User: The target is a bacterial phosphoadenosine 5'-phosphosulfate reductase, an enzyme of sulfate assimilation. Where does this 92-residue minibinder sit on it?

Target: MANDDMNHYDFVTIAESLERATPQEVIAWALGEFGSDVTFACSFEDVALLHMLHEQLAAVEVLFLDTGGHFSETYDFVAELESNWQLNIRRVVPGPEADATPCGTGNCCELRKVVPLQRAVQGRRAWFTGVKRVDAPTRAGMPVVSWDEKFGLVKVNPLATWSDDDVAYYLQSKGLPEHPLWAQGYASIGCAAVTVKPLPGQDRRSGRWADSDKEECGLHEG

Starting binder: MREFTLENANELTPGEIILLLFEARRLYQEDENSEKAVNNFRVVKKRLESLGPGHELIYKFVFEMVSEFEDSPNPKIRKVVAEIKEVLRRLL

Modelled complex:
């Protein structure tokens, strides 16, 4: 499979070379190495990375993790972007094993996000994510590029070094649309069952798991 | 990153071409007369000549990037950048 060819890369050295690169430069590197054999797991919480990728590869595959539990506003936002930007969206849905695990319960993230995404990226050489080091303490050491053992491909995090303010500035400076619930004070938007407005002083993800101490979904543990 | 010269230029991956150009830009911003920046452009040119068609996404990016230097006061950089752009025109 194409992923066996990735074992000869020195990802530590590559990540060090890209540490001070702009997100657009990280994307250019990845497209140079892997061509169009890449995919992007997009949460649609914001469209900064989506816009950057679209500018460089308009036909880039965009994985929408359709857990079945999103707000109607999320589905509407995705549909609007797909139409206006002519996005190449691939909806990734949970398998039947998730039917007994509603969003907001125990294994929700594993069965509704991780397992379907693992199946969706099989055969791709690399995937992009919008993850930033500031998103959670568990992500503080996350490299710009690494081999993702859990998913079996190269993981590229072009926004790894960005702050939330960097994202906000990018969106504003480009006149890009915001998720409609973002304007209502939600700081992190996930499934309807677990999304609440954050309390003052709580981190960005507190609005998604307000009744639990879980700070990290298994999706980006690597 | 590993060291590249004209002798091992053909070992550059397409992504390493991008990394060499980033290094060249950084060196040039520090010193417009940087001989190492000039040598990075020469290594990239040689690699592009051997790489051939099939890498259009990276070729478009490289073309835009080297065009930043087309009016450089450094004649060695102007020369090699013009040569890179000519190679890319044949590949695009």
């Amino acid at each position: 499979m194409a992923n066996d060819d990735m074992n000869h890369y020195d990802f530590v050295t590559i990540a060090e070379s890209l540490e001070r690169a702009t997100p657009q430069e990280v994307i250019a590197w990845a497209l140079g190495e892997f061509g169009s054999d890449v995919t992007f797991a997009c949460s649609f919480e914001d469209v900064a990375l989506l816009h950057m990728l679209h500018e460089q590869l308009a036909a880039v595959e965009v994985l929408f993790l359709d857990t079945g539990g999103h707000f109607s506003e999320t589905y509407d936002f995705v549909a609007e972007l797909e139409s206006n930007w002519q996005l190449n969206i691939r909806r990734v849905v949970p398998g039947p094993e998730a039917d007994a695990t509603p969003c907001g319960t125990g294994n929700c993230c594993e069965l509704r996000k991780v397992v379907p995404l693992q199946r969706a990226v099989q055969g791709r050489r690399a995937w992009f994510t919008g993850v930033k080091r500031v998103d959670a303490p568990t992500r503080a050491g996350m490299p710009v590029v690494s081999w993702d053992e859990k998913f079996g491909l190269v993981k590229v995090n072009p926004l790894a070094t960005w702050s939330d303010d960097d994202v906000a500035y990018y969106l504003q400076s480009k006149g890009l649309p915001e998720h409609p619930l973002w304007a209502q004070g939600y700081a992190s938007i996930g499934c309807a069952a677990v999304t609440v407005k954050p309390l003052p002083g709580q981190d960005r993800r507190s609005g998604r798991w307000a009744d639990s101490d879980k700070e990290e979904c298994g999706l980006h543990e690597g | 990153m590993r060291e590249f010269t004209l002798e091992n230029a053909n070992e550059l991956t397409p992504g390493e071409i991008i990394l060499l150009l980033f290094e060249a830009r950084r060196l040039y911003q520090e010193d417009e007369n940087s001989e190492k920046a000039v040598n990075n452009f020469r290594v990239v040119k040689k690699r592009l000549e051997s790489l051939g068609p099939g890498h259009e996404l990276i070729y478009k990016f490289v073309f835009e990037m080297v065009s930043e230097f087309e009016d450089s006061p450094n004649p060695k950089i102007r020369k090699v950048v013009a040569e890179i752009k000519e190679v890319l025109r044949r590949l695009l």

Reply: It covers a largely helical patch near the target's N-terminus, including hydrophobic Leu18, Ala28 and Trp29, small Gly32, and acidic Glu25 and Glu33. The binder faces it with helices 1 and 3 and a loop. All structures and outcomes here come from computed models of the interface, not from measurements.

User: In the binder's loop, Thr13 hydrogen-bonds to target Glu33 and rests against it. What does T13H do?

Reply: The predicted effect is negative, so the starting design remains the baseline. The mutant has no reliable placement on the target. Histidine probably cannot reproduce threonine's short-reach hydrogen bond.

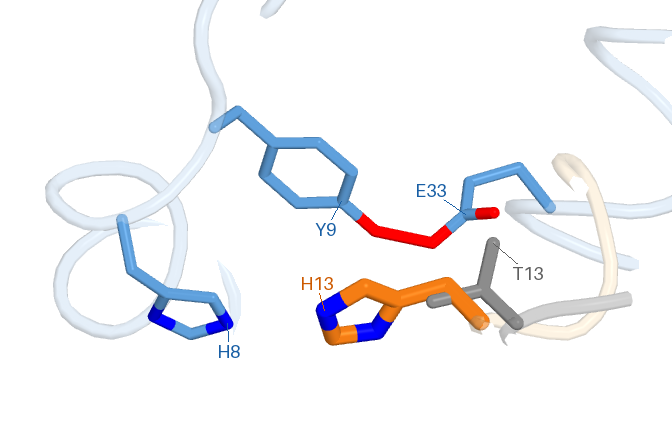
T13H near target His8, Tyr9 and Glu33, with the old side chain gray, the new one orange and target residues blue. The close-ups each come from a single predicted structure, whose polar contacts are dashed; some don't hold up in repeat predictions, and the text doesn't count them.

User: Binder Leu19, in helix 1, lies against target Leu18 and Trp29. How does L19V fare?

Reply: This change has a negative predicted effect and leaves the binder's position uncertain. Valine may be too short to reach that hydrophobic surface.

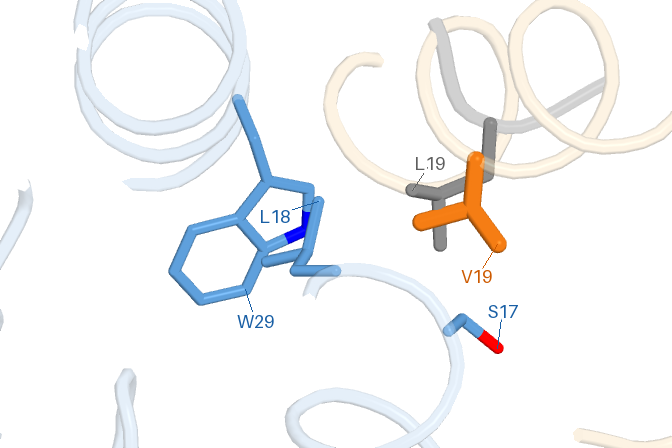
L19V beside target Ser17, Leu18 and Trp29.

User: What about T13M, at the threonine bonded to target Glu33?

Reply: Its predicted effect is negative, with no dependable model of the complex. Both replacements remove the hydroxyl and add bulk, suggesting that a small hydrogen-bond donor suits this spot.

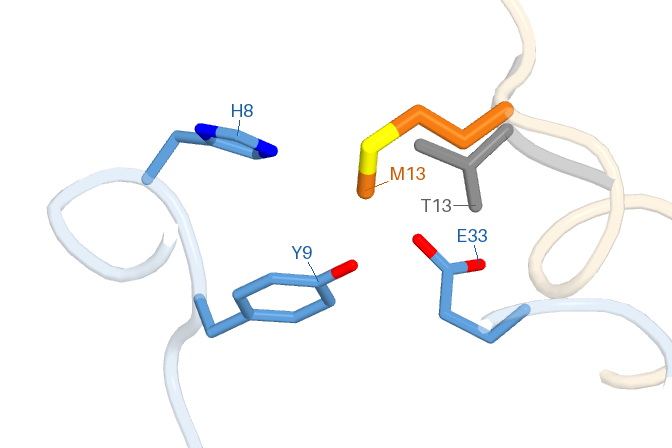
T13M with target His8, Tyr9 and Glu33.

User: Binder Pro14 begins helix 1 and touches target Gly32. What happens with P14L?

Reply: The predicted effect is positive, and this mutant becomes the baseline. Leu14 still touches Gly32, while binder Ile18, Leu19 and Phe22 gain contacts with target Trp29, Ile14 and Leu18, respectively. Binder Gly15 loses its backbone hydrogen bond to target Glu33, and binder Leu57 parts from the target's own Leu57. Leucine may let the helix settle into fuller hydrophobic contact.

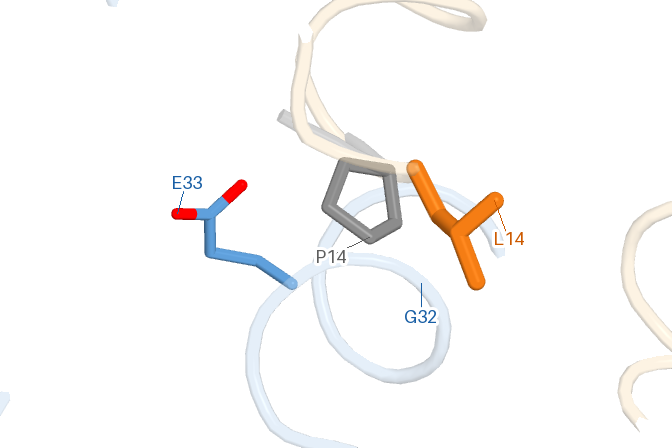
P14L next to target Gly32 and Glu33.

User: Its neighbor Gly15 now only grazes target Trp29, Gly32 and Glu33. How does G15K compare?

Reply: Here the predicted effect is strongly negative, and no convincing arrangement emerges. Lysine might seem a match for Glu33, but the helix probably passes too close to the target to admit it.

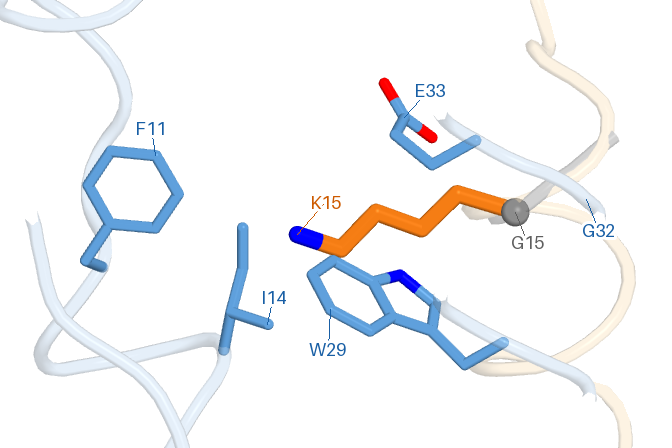
G15K laid onto the baseline's pose, among target Phe11, Ile14, Trp29, Gly32 and Glu33.

User: Binder Leu19 now meets target Ile14, Leu18 and Trp29. What does L19M give?

Reply: A negative predicted effect. Methionine keeps Leu18 and Trp29 but trades Ile14 for the target's polar Ser17. Its flexible, unbranched chain likely fills this space less snugly.

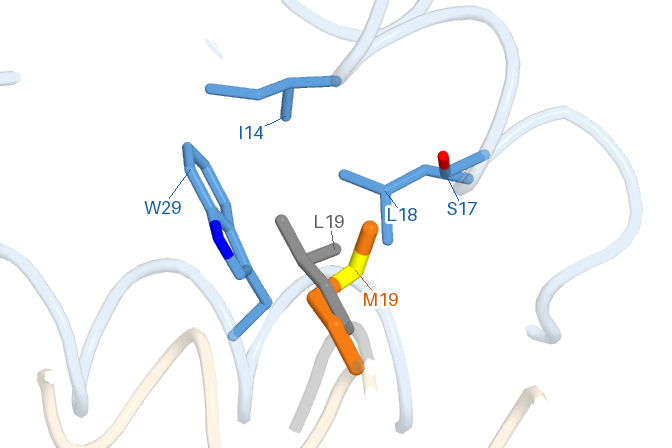
L19M facing target Ile14, Ser17, Leu18 and Trp29.

User: And L14V, where the binder's leucine covers target Gly32?

Reply: The effect is predicted to be negative. Valine retains that contact, and binder Glu16 gains a backbone hydrogen bond to target Glu33, so the contacts do not explain the decline. Valine's lower preference for helices could contribute.

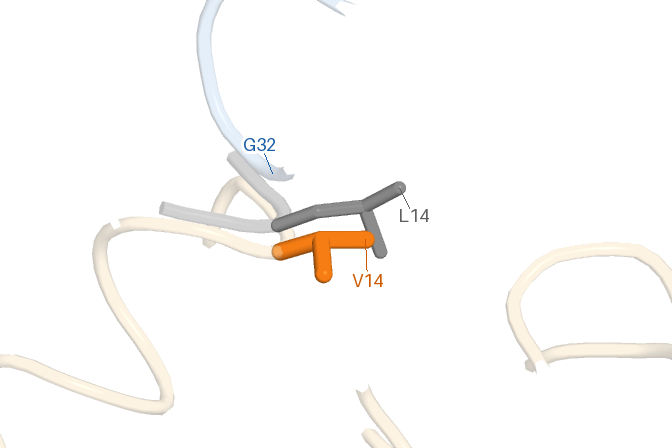
L14V opposite target Gly32.

User: How does L14I do at that same contact with target Gly32?

Reply: Its predicted effect is also negative, although the contact persists. Isoleucine and valine both branch next to the backbone, which may suit this helical turn less well. Leu14 stays.

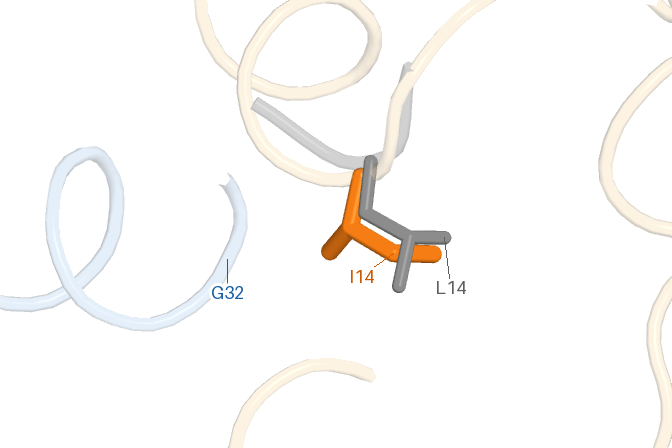
L14I alongside target Gly32.

User: Binder Glu16, in helix 1, has only a glancing contact with target Glu33. What about E16L?

Reply: For this mutant, the predicted effect is negative. Leucine makes the same marginal contact, so the interface offers no clear cause. It may leave a greasy side chain exposed to water.

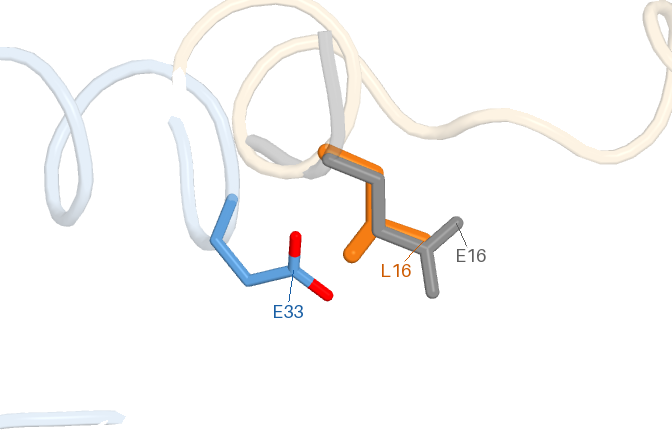
E16L near target Glu33.

User: What does L19F do to the binder's fit against target Ile14, Leu18 and Trp29?

Reply: It has a large negative predicted effect, and the binder cannot be placed with confidence. The ring is probably too bulky. With valine and methionine also falling short, the site appears to select leucine's size and shape.

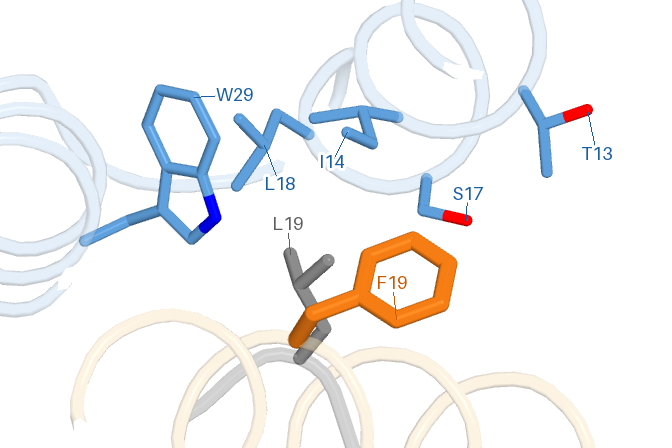
L19F among target Thr13, Ile14, Ser17, Leu18 and Trp29.

User: Over in helix 3, binder Phe61 leans on target Glu25 and Ala28. How does F61V fare?

Reply: The predicted effect is positive, making P14L+F61V the baseline. Valine keeps both contacts, and binder Met65 now reaches target Glu25. Meanwhile, binder Ile58 leaves target Gly32, and binder Glu16 approaches the like charge of target Glu33. A smaller side chain may seat helix 3 well enough to outweigh those costs.

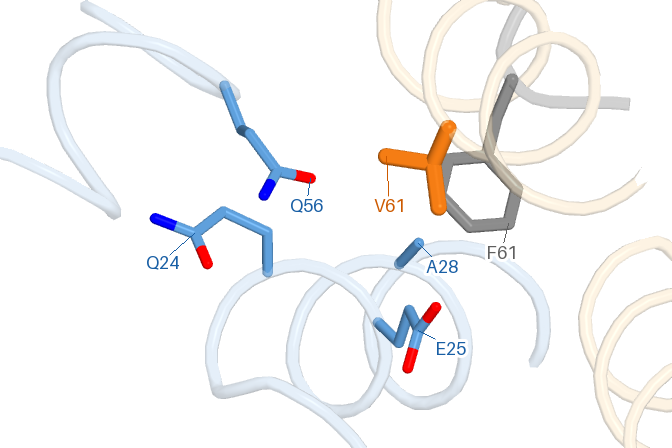
F61V with target Gln24, Glu25, Ala28 and Gln56.

User: What comes of G15W, at the binder glycine that skims target Trp29, Gly32 and Glu33?

Reply: A strongly negative predicted effect, with no trustworthy placement. Tryptophan and lysine differ chemically but are both large, which points to a lack of room.

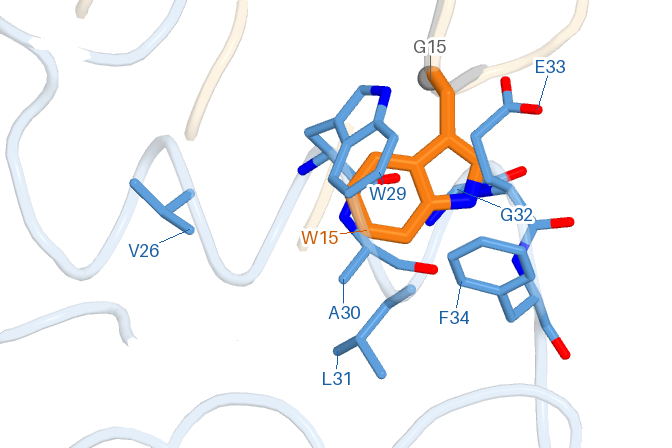
G15W laid onto the baseline's pose, with nearby target residues including Trp29, Gly32, Glu33 and Phe34.

User: Binder Leu57, in helix 3, currently touches target Gln56. What is the effect of L57V?

Reply: It is predicted to be neutral, and the baseline keeps leucine. Valine also reaches Gln56, so the extra length seems unimportant.

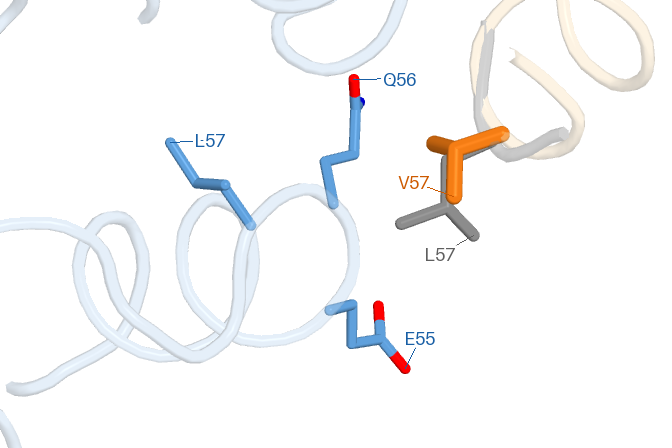
Binder L57V beside target Glu55, Gln56 and Leu57.

User: Binder Phe22, in helix 1, spans target Leu18, Ala21 and Glu25. What about F22L?

Reply: The predicted effect is strongly positive, and the baseline becomes P14L+F61V+F22L. Leucine keeps Leu18 and Ala21 but no longer touches Glu25, and binder Glu16 is no longer close to the negative charge of target Glu33. Leucine plausibly fits the hydrophobic patch without pressing a ring against an acidic side chain.

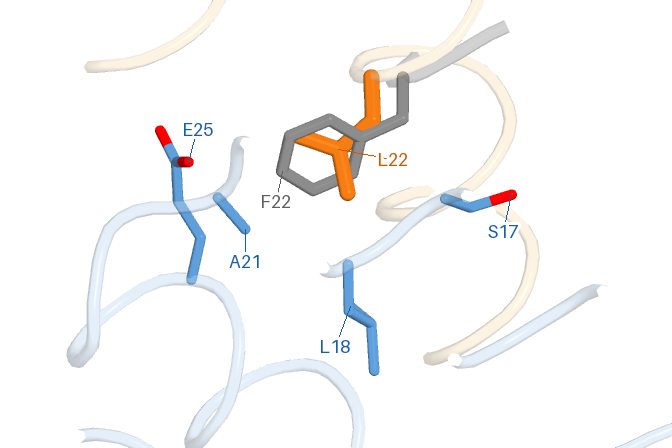
F22L facing target Ser17, Leu18, Ala21 and Glu25.

User: Met1, in the binder's N-terminal loop, just brushes target Thr13. How does M1L compare?

Reply: This change is neutral in the predictions and is not kept. Leucine makes no consistent target contact, suggesting that the position is peripheral.

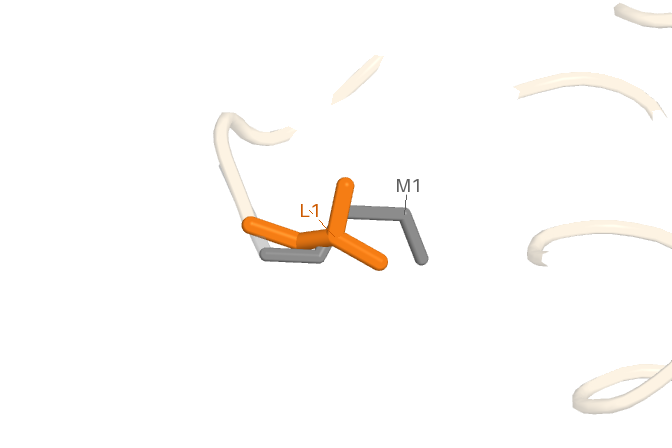
M1L, with no target residue close enough to be drawn.

User: Binder Ile18, in helix 1, sits against target Ala28 and Trp29. What does I18V do?

Reply: The predicted effect is neutral, so isoleucine stays. Valine preserves both contacts, and the missing carbon apparently matters little.

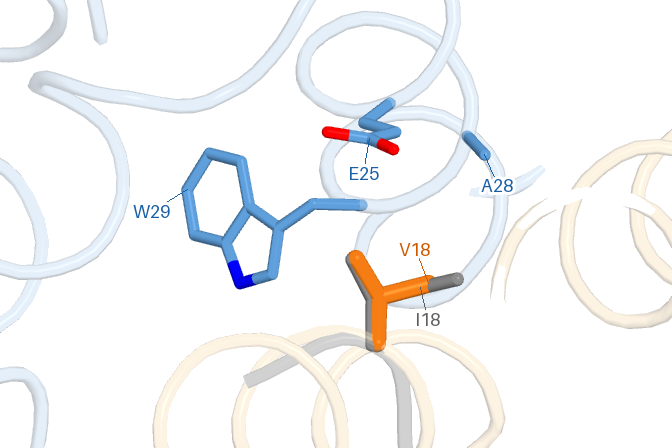
I18V next to target Glu25, Ala28 and Trp29.

User: Which design ranks best overall?

Reply: P14L+F22L+F61V does. Its predicted effect relative to the start is strongly positive, and its interface is modelled with confidence.

Its sequence is: MREFTLENANELTLGEIILLLLEARRLYQEDENSEKAVNNFRVVKKRLESLGPGHELIYKVVFEMVSEFEDSPNPKIRKVVAEIKEVLRRLL

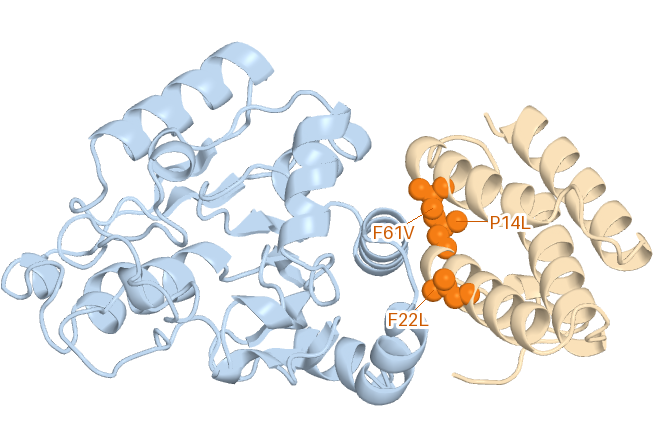
The whole complex, with the target pale blue, the binder pale orange and the side chains of P14L+F22L+F61V as orange spheres.

User: What does this target want from a binder?

Reply: The predictions favor an aliphatic face on binder helix 1: Leu14 over target Gly32, isoleucine or valine at 18 against target Ala28 and Trp29, Leu19 against target Ile14, Leu18 and Trp29, and Leu22 against target Leu18 and Ala21. On helix 3, they favor compact Val61 against target Glu25 and Ala28, and accept leucine or valine at 57. Binder Ile58 and Met65 add contacts with target Leu31 and Glu25, though no mutant tests them.

Polar contacts flank this face. In the best model, binder Thr13 and the backbone of Gly15 hydrogen-bond to target Glu33, while binder Arg25, also untested, forms a salt bridge with target Glu25.

Within the binder, the predictions argue most strongly against large side chains at 15 and phenylalanine at 19 or 22. They also disfavor histidine or methionine at 13, proline or beta-branched residues at 14, leucine at 16, valine or methionine at 19, and phenylalanine at 61. Overall, they favor modest, closely fitting hydrophobic side chains, with glycine where space appears tightest.